# Binder wiki: a SARP family transcriptional activator from Actinomycetes

An exposed methionine sits at the heart of this site. It is greasy and flexible, yet it has a glutamate beside it and another close by, so a binder has to bury oil and answer negative charge in the same small area. The target is a DNA-binding SARP family transcriptional activator from Actinomycetes, possibly one domain of it.

Target sequence: MESGDRPAMRVVLLGGFRLLAGDEQVTVSGGSERLLSFVALSGQAVPRTLMAGRLWPDRPERRAYASLRSALARLEDAGRRALDIAAGEVRLSQDARVDVEEARALARRVLDPGLATPARDLSADSVETLSVDLLPGWYDDWAVQEAEEWHQLRLHALEALADDFVAAGRFADAVAAAGVAVRAEPLRESSHAALIRAHLAEGNQAEALRDYERYEQLLEAEMGLRPTALVSDLVAGLRAVAQP

The binder is a 93-residue helical minibinder.

Starting binder sequence: DEELEFLQAALFFEFMYREYRRLLREGRGGDADLDRLYEEARARFQDELPPAQFDRFMDRVRRLLADRDTRFARELYRRRRSLLDNYEEAARR

Predicted structure:
């Protein structure tokens, strides 16, 4: 590695933890992954006492703080470069970037009611970004909370993006976007509505009805519930013909 | 009417999620603790839900808890969230 310019650090949290120095993935311990992920998700400077309490919630405050001191002392060089560690607080280095912050910004632009979705955001790359879970398999309360907030945000964004694709006449992209949302949350009715609308806009009545019936069957099997008018109205004429 | 059924389902899964998380915070979650949780759910909801629907919800929770996988908390939360969102969206109409 050249010592003249330090590589930019990226904390990757979508799809699982990775740390990049420039283009190179660098390995850190599981303890360092947790610490880096917590700071990266915070988006601001975090007081050490708050950080310690969140990372070691089952320990008394004094022991949690000692655990944090030990974890900071054991940080690998790459981890240290991603952080700005001060006496009372820890923050992400100014030179580090977090993929989920870029993904959140994309979602918020798509969902902004005052703006048409920018042309660059109306793309397969946007669908791909919105397709990925935050820290899948992680079980810390703070990580689960952040993952669920991202999950809800990206589902709303995928549904809106699917409708944007329909309005642009890009029906294959609309089906792909809504399809991601349906697969991510098969019981979420508004995602099915977006997929059905995309199929209907394309003139593909068979696929719209097939998705409705799949949702109906899944909902009955899992919950003993029936679809609401949100989706049943979309296919009402098609169902009437199919049932002589 | 379908809207209200989604709300009822969401309330059931919210209860299960909340109470199971309480058990885990207390360092509990063994078979005896889960049996008590199931009986509490029965006491809370059996008269408020159709019997077949209650049994279906309980069976789903039992399957989610069978592996004692911490991923189950995320799945249970997402199930509750989807059901609540379905209710809220339908009620807006």
């Amino acid at each position: 590695m050249e010592s003249g310019d330090r590589p930019a650090m990226r904390v990757v949290l979508l799809g699982g933890f990775r740390l990049l120095a420039g283009d190179e993935q660098v390995t850190v311990s599981g303890g360092s992954e947790r610490l880096l992920s917590f700071v990266a998700l915070s988006g601001q400077a975090v007081p050490r006492t708050l950080m310690a309490g969140r990372l070691w919630p089952d320990r008394p405050e004094r022991r949690a703080y000692a655990s944090l001191r030990s974890a900071l002392a054991r940080l690998e060089d790459a981890g240290r470069r991603a952080l700005d560690i001060a006496a009372g607080e820890v923050r992400l280095s100014q030179d580090a970037r977090v993929d989920v912050e870029e993904a959140r910004a994309l979602a918020r632009r798509v969902l902004d009611p005052g703006l048409a979705t920018p042309a660059r955001d109306l793309s397969a790359d946007s669908v791909e970004t919105l397709s990925v879970d935050l820290l899948p398999g992680w079980y810390d309360d703070w990580a689960v909370q952040e993952a669920e907030e991202w999950h809800q945000l990206r589902l709303h964004a995928l549904e809106a993006l699917a409708d944007d694709f329909v309005a642009a006449g890009r029906f294959a992209d609309a089906v792909a976007a809504a399809g991601v949302a349906v697969r991510a949350e098969p019981l979420r009715e508004s995602s099915h509505a977006a997929l059905i609308r995309a199929h209907l806009a394309e003139g593909n009545q068979a696929e719209a009805l097939r998705d409705y019936e799949r949702y109906e069957q899944l909902l009955e099997a899992e919950m003993g519930l029936r679809p609401t008018a949100l989706v049943s109205d979309l296919v009402a004429g098609l169902r009437a013909v199919a049932q002589p | 009417d379908e809207e209200l059924e989604f709300l009822q389902a969401a309330l059931f899964f919210e209860f299960m999620y909340r109470e199971y998380r309480r058990l885990l915070r207390e360092g509990r979650g063994g078979d005896a603790d889960l049996d008590r949780l199931y009986e509490e759910a029965r006491a809370r909801f059996q008269d408020e839900l159709p019997p077949a629907q209650f049994d279906r919800f309980m069976d789903r929770v039992r399957r989610l808890l069978a592996d004692r996988d911490t991923r189950f908390a995320r799945e249970l939360y997402r199930r509750r969230r989807s059901l609540l969102d379905n209710y809220e969206e339908a009620a807006r109409r």

The methionine is the target's Met223, flanked by Glu222 and near Glu220. The starting binder covers it with Phe13 from helix 1, Arg56 and Phe57 from helix 3, and Arg79 and Leu83 from helix 4. Nearby, binder Phe6 fills a greasy patch made by the target's Leu219, Leu225 and Thr228. Further along helix 4, binder arginines face the target's Asp133, Glu148 and Glu222.

Structures and binding effects here are all computed; however plausible, none has been measured.

Each round applies its substitutions to the parent sequence, meaning the best design so far.

## Round 1: F13Y + S82Y

In helix 1, binder Phe13 packs against the target's Met223. In helix 4, binder Ser82 hydrogen-bonds to the target's Glu185 and rests on Arg188. Predicted annotation for F13Y + S82Y: probably a much worse binder. The parent sequence stays. The model finds no trustworthy placement for either tyrosine. One likely reason is size, since tyrosine is far bulkier than serine, but the pair can't be separated.

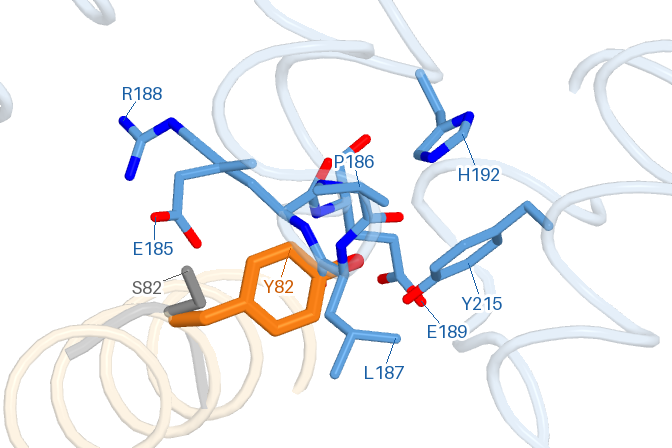
Close-up of S82Y laid onto the earlier design's pose, with the old side chain gray, the new one orange and target residues including Glu185, Leu187 and Arg188 blue. Here and below, any dashes link polar atoms that lie close in one sampled model; the text counts only contacts that most of the models share.

## Round 2: R60E + T70Q

Binder Arg60, in helix 3, forms a salt bridge with the target's Glu222. Binder Thr70, in helix 4, packs on the target's Tyr139. In comparison to the parent sequence, the binder carrying R60E + T70Q shows a predicted gain in affinity, and both substitutions carry forward. Glu60 now sits near the like-charged Glu222 while packing on Met223, and Gln70 keeps the Tyr139 contact. Elsewhere, binder Gln53 gains a hydrogen bond to the backbone of the target's Gly224. The contacts don't clearly explain the gain; the charge at position 60 argues against it.

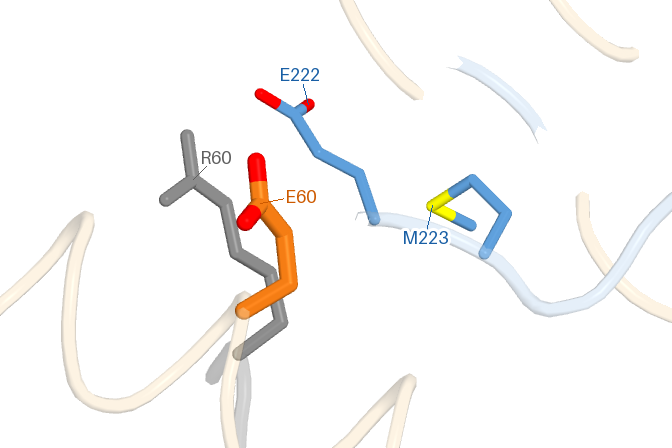
Close-up of R60E beside the target's Glu222 and Met223.

## Round 3: E3D + R78D

Binder Glu3, in helix 1, only grazes the target's Thr228. Binder Arg78, in helix 4, does far more: it forms salt bridges with the target's Asp133 and Glu148 and packs on His151 and Glu185. The binder carrying E3D + R78D is predicted to underperform the parent sequence by a wide margin, so neither substitution is kept. Neither aspartate gets a reliable modelled position. Probably the reversed charge at position 78 is repelled by the target's acids.

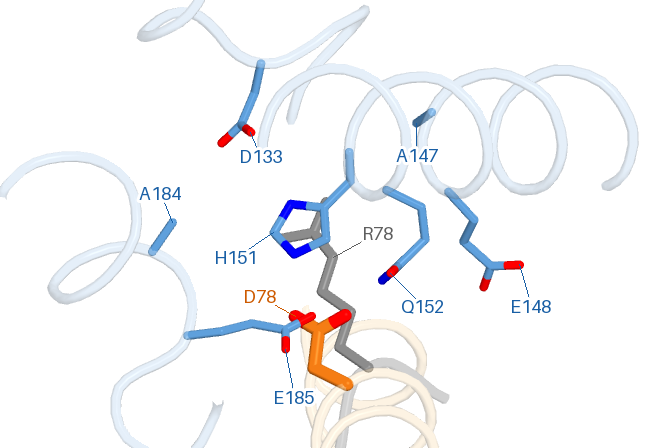
Close-up of R78D near the target's Asp133, Glu148, His151 and Glu185.

## Round 4: R56K + R79Y

Binder Arg56, in helix 3, pairs with the target's Glu220 through a salt bridge and also hydrogen-bonds to that residue's backbone. Binder Arg79, in helix 4, packs on the target's Leu187 and forms a salt bridge with Glu222. The modelled grip of the R56K + R79Y variant loosens severely, and the parent sequence stands. No contact can be read with confidence for either new side chain. Lysine keeps the charge but has less hydrogen-bonding capacity than arginine, which may matter at Glu220.

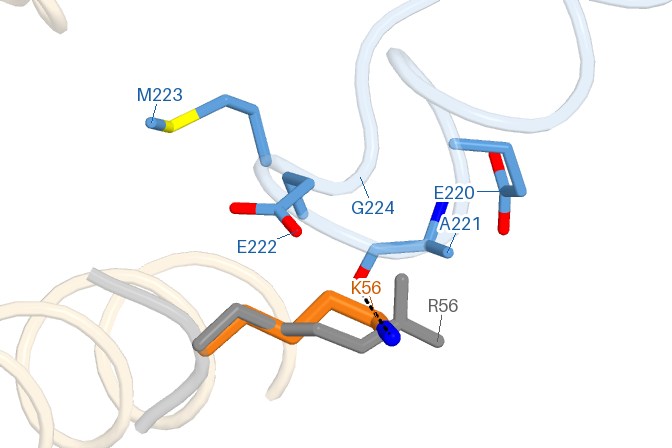
Close-up of R56K near the target's Glu220, Glu222, Met223 and Gly224.

## Round 5: Q53E + R56I

Both positions lie in helix 3. Binder Gln53 hydrogen-bonds to the backbone of the target's Gly224, and binder Arg56 holds Glu220 as before. Predicted annotation for Q53E + R56I: probably a much worse binder. Nothing is carried forward. The model can't settle where Glu53 or Ile56 goes. Isoleucine has no charge to offer Glu220, a plausible part of the loss, though Q53E may contribute too.

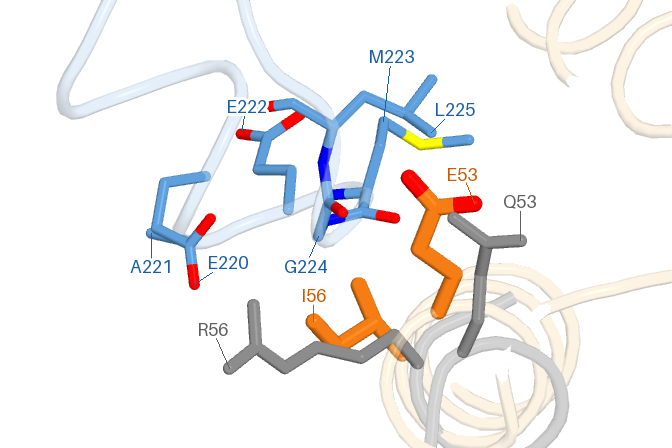
Close-up of R56I and Q53E laid onto the earlier design's pose, near the target's Glu220, Met223 and Gly224.

## Round 6: R71K + S82D

Both positions are in helix 4. Binder Arg71 has no lasting target contact in the parent sequence, while Ser82 hydrogen-bonds to the target's Glu185 and packs on Arg188. In comparison to the parent sequence, the binder carrying R71K + S82D shows a large predicted loss of affinity, and both substitutions are dropped. The new interface is too uncertain to read. Asp82 would bring negative charge up to Glu185, which probably hurts.

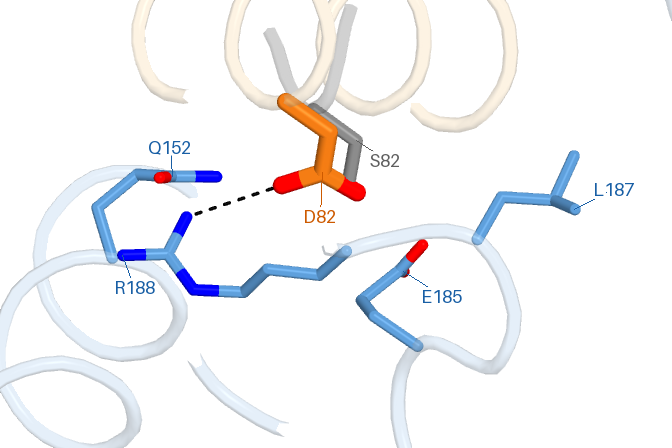
Close-up of S82D near the target's Glu185, Leu187 and Arg188.

## Round 7: F6V + Y77N

Binder Phe6, in helix 1, packs on the target's Leu219, Leu225 and Thr228. Binder Tyr77, in helix 4, packs on the target's Glu148. The binder carrying F6V + Y77N is predicted to fall far short of the parent sequence, which stays in place. Neither replacement has a dependable pose. Both are smaller than the aromatic rings they replace, so less surface is probably buried.

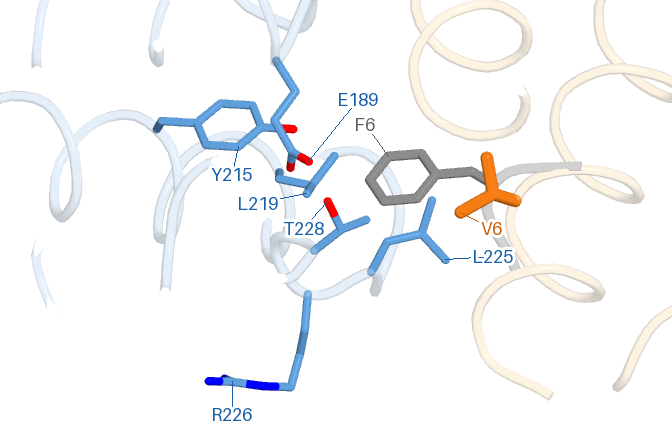
Close-up of F6V near the target's Leu219, Leu225 and Thr228.

## Round 8: R78S + R79Q

These helix 4 neighbors both face acids: binder Arg78 pairs with the target's Asp133 and Glu148, and binder Arg79 with Glu222 while packing on Leu187. The modelled grip of the R78S + R79Q variant loosens drastically, so the arginines remain. No credible contacts emerge for Ser78 or Gln79. Two positive charges vanish opposite an acidic surface, a likely cause, but their shares can't be divided.

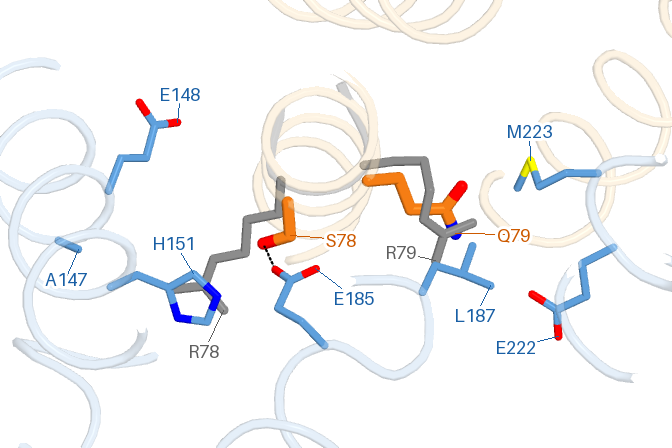
Close-up of R78S and R79Q near the target's Glu148, Glu185, Leu187 and Glu222.

## Round 9: E2G + Q70M

Binder Glu2, in helix 1, packs on the target's Arg226 and Thr228. Binder Gln70, in helix 4, packs on Tyr139. Predicted annotation for E2G + Q70M: probably a roughly neutral change. The parent sequence is retained. Gly2 makes no stable contact, while Met70 still covers Tyr139. Binder Arg93 gains a salt bridge with the target's Asp233, but Gln53 loses its bond to Gly224's backbone. These gains and losses may roughly cancel.

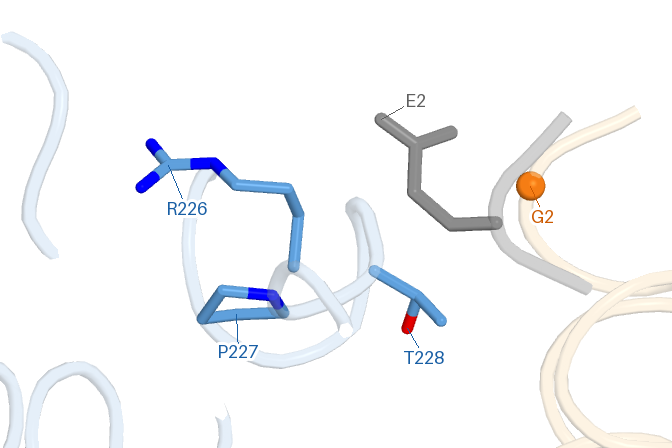
Close-up of E2G near the target's Arg226, Pro227 and Thr228.

## Round 10: E60N + R81Q

Binder Glu60, in helix 3, sits near the like-charged Glu222 of the target and packs on Met223. Binder Arg81, in helix 4, packs on the target's Gln152. In comparison to the parent sequence, the binder carrying E60N + R81Q shows a large predicted gain in affinity, and both substitutions carry forward. Asn60 hydrogen-bonds to Glu222 and keeps touching Met223; Gln81 stays on Gln152. Binder Arg79 loses its salt bridge with Glu222. Replacing a repelling charge with a neutral hydrogen-bonding group probably helps, though the gain belongs to the pair.

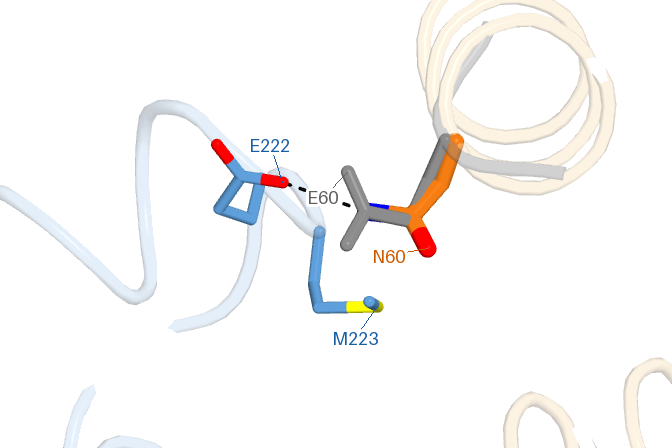
Close-up of E60N beside the target's Glu222 and Met223.

## Round 11: F57H + R63E

Both positions are in helix 3. Binder Phe57 packs on the target's Met223, and binder Arg63 forms a salt bridge with Glu222. The binder carrying F57H + R63E is predicted to underperform the parent sequence, so neither substitution is kept. His57 still packs on Met223, but Glu63 now lies near Glu222. Trading attraction for repulsion there is a likely reason, though the histidine may also cost something.

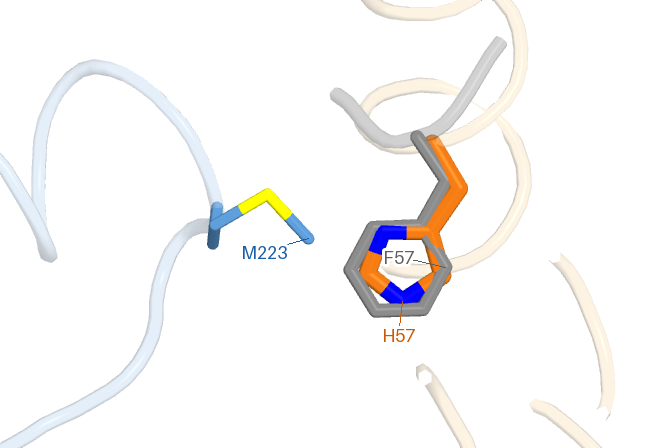
Close-up of F57H beside the target's Met223.

## Round 12: F6T + Q70L

Binder Phe6 again fills the patch of the target's Leu219, Leu225 and Thr228, and binder Gln70 packs on Tyr139. The modelled grip of the F6T + Q70L variant loosens greatly, and the parent sequence holds. Thr6 just grazes Leu225 and Thr228, whereas Leu70 still covers Tyr139. Binder Glu5 and Leu83 also lose their packing on Leu225 and Met223. A small, partly polar threonine probably can't replace the phenylalanine's greasy surface.

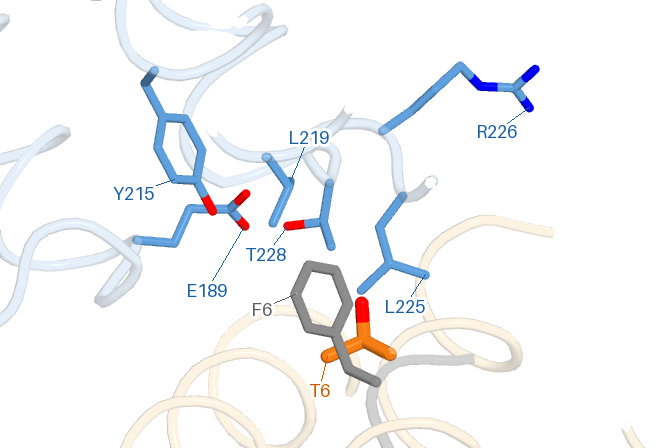
Close-up of F6T near the target's Leu219, Leu225 and Thr228.

## Round 13: E5D + R74I

Binder Glu5, in helix 1, packs on the target's Leu225. Binder Arg74, in helix 4, hydrogen-bonds to the backbone of the target's Trp138 and forms a salt bridge with Glu148. Predicted annotation for E5D + R74I: probably a better binder. Both substitutions carry forward. Asp5 keeps the Leu225 contact, and Ile74 packs on the target's Val144. Greasy packing there may outweigh the lost polar contacts, but neither substitution is tested alone.

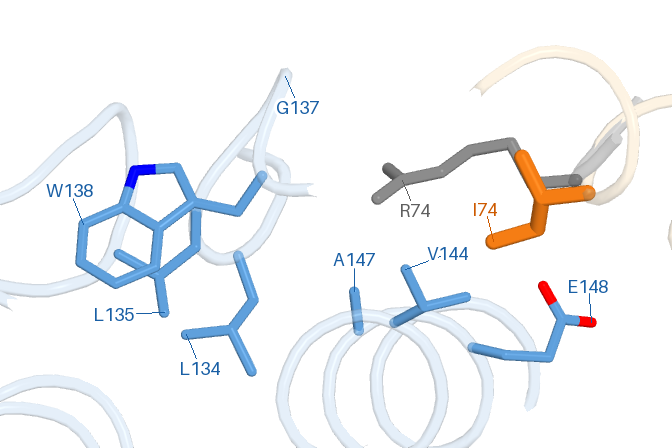
Close-up of R74I near the target's Trp138, Val144 and Glu148.

## Round 14: R71P + E89I

Both positions are in helix 4. Binder Arg71 now hydrogen-bonds to the target's Tyr139 and packs on it, while binder Glu89 only brushes Leu230. In comparison to the parent sequence, the binder carrying R71P + E89I shows roughly no change in predicted affinity, and it isn't adopted. Pro71 still packs on Tyr139, and Ile89 packs on Leu230. The new greasy contact may offset the lost hydrogen bond.

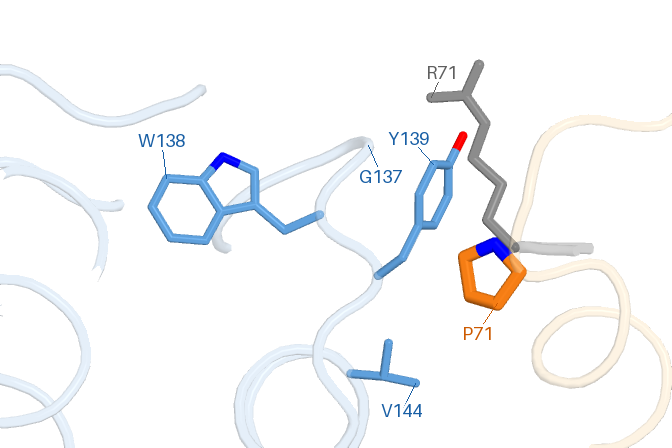
Close-up of R71P near the target's Trp138, Tyr139 and Val144.

## Round 15: E75R + Q81R

Also in helix 4, binder Glu75 has no lasting target contact, and binder Gln81 packs on the target's Gln152. The binder carrying E75R + Q81R is predicted to roughly match the parent sequence, which is kept. Arg75 touches nothing consistently, and Arg81 packs on Gln152 just as glutamine does. Unchanged contacts fit an unchanged prediction.

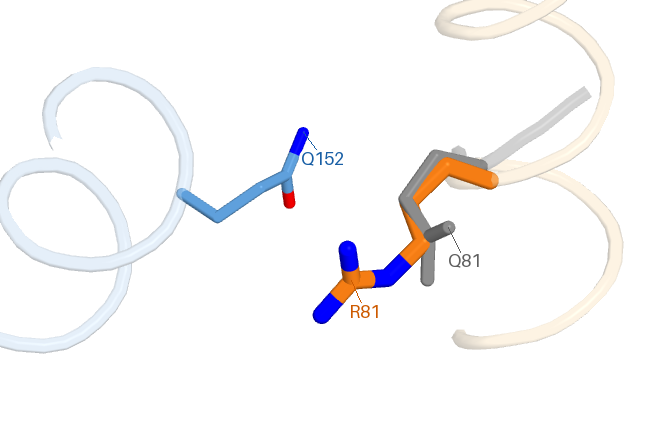
Close-up of Q81R beside the target's Gln152.

## Round 16: R71K + Y77F

Binder Arg71 hydrogen-bonds to the target's Tyr139 and packs on it; binder Tyr77, one helix turn or so further along, packs on Glu148. The modelled grip of the R71K + Y77F variant neither tightens nor loosens appreciably, and the parent sequence remains. Lys71 loses its steady contact, but Phe77 still covers Glu148 and binder Gln70 regains Tyr139. The ring at position 77 probably matters more than its hydroxyl.

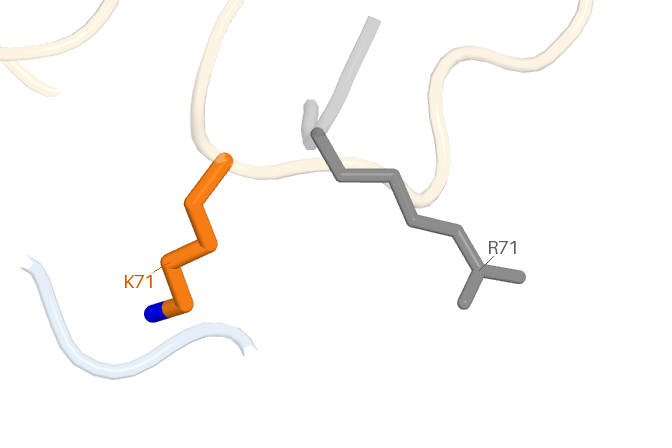
Close-up of R71K with the old binder laid onto the new pose, where no target residue is close enough to be drawn.

## Round 17: R56V + D69F

Binder Arg56, in helix 3, pairs with the target's Glu220 and packs on Met223 and Gly224. Binder Asp69, in the loop before helix 4, hydrogen-bonds to Tyr139 and packs on it. Predicted annotation for R56V + D69F: probably a much worse binder. Neither substitution is adopted. Val56 still packs on Met223 but can't pair with Glu220, and Phe69 makes no steady contact. Losing polar partners at both positions is the likely reason.

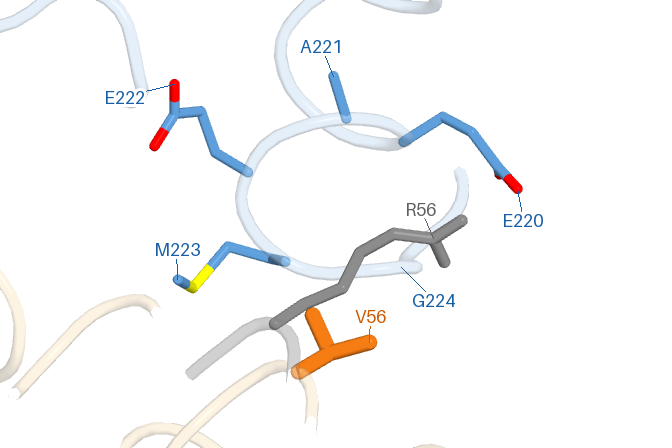
Close-up of R56V near the target's Glu220, Met223 and Gly224.

## The final design

The best design carries E5D + R60N + T70Q + R74I + R81Q relative to the start, and is predicted to bind far better than it.

Final binder sequence: DEELDFLQAALFFEFMYREYRRLLREGRGGDADLDRLYEEARARFQDELPPAQFDRFMDNVRRLLADRDQRFAIELYRRRQSLLDNYEEAARR

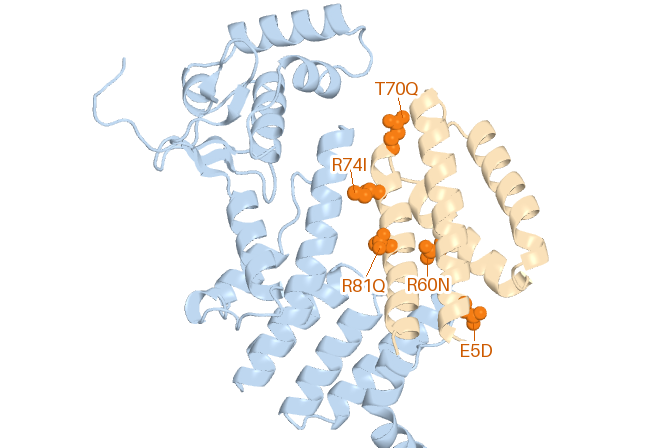
The whole final complex, with the target pale blue, the binder pale orange and the side chains that differ from the start shown as orange spheres.

## What this target wants from a binder

The predictions favor a greasy core with charge-matched edges. Binder position 6 wants a large aromatic side chain against the target's Leu219, Leu225 and Thr228: valine and threonine both appear in heavily losing pairs. Phe13 and Phe57 cover Met223, and the pairs that alter them also lose, though their own shares are unknown.

Position 56 appears to want arginine for Glu220. Lysine, isoleucine and valine all sit in badly losing pairs, each with a different partner substitution. Arg78 and Arg79 suit the acidic surface, although no round isolates either. Position 82 seems to want something small and uncharged beside Glu185.

Position 60 shows that matching charge isn't the whole story. Glutamate arrives in a winning pair despite facing Glu222, and neutral asparagine arrives in a stronger one. At position 74, isoleucine on Val144 looks favorable, with E5D sharing the credit.

Other positions look forgiving. Position 81 accepts glutamine or arginine, position 71 tolerates proline or lysine in the later parent sequence, and position 77 accepts phenylalanine for tyrosine.

The predictions advise against shrinking Phe6, removing Arg56, or placing new acids opposite Glu185 or Glu148. They also favor testing substitutions singly, since every round here changes two at once.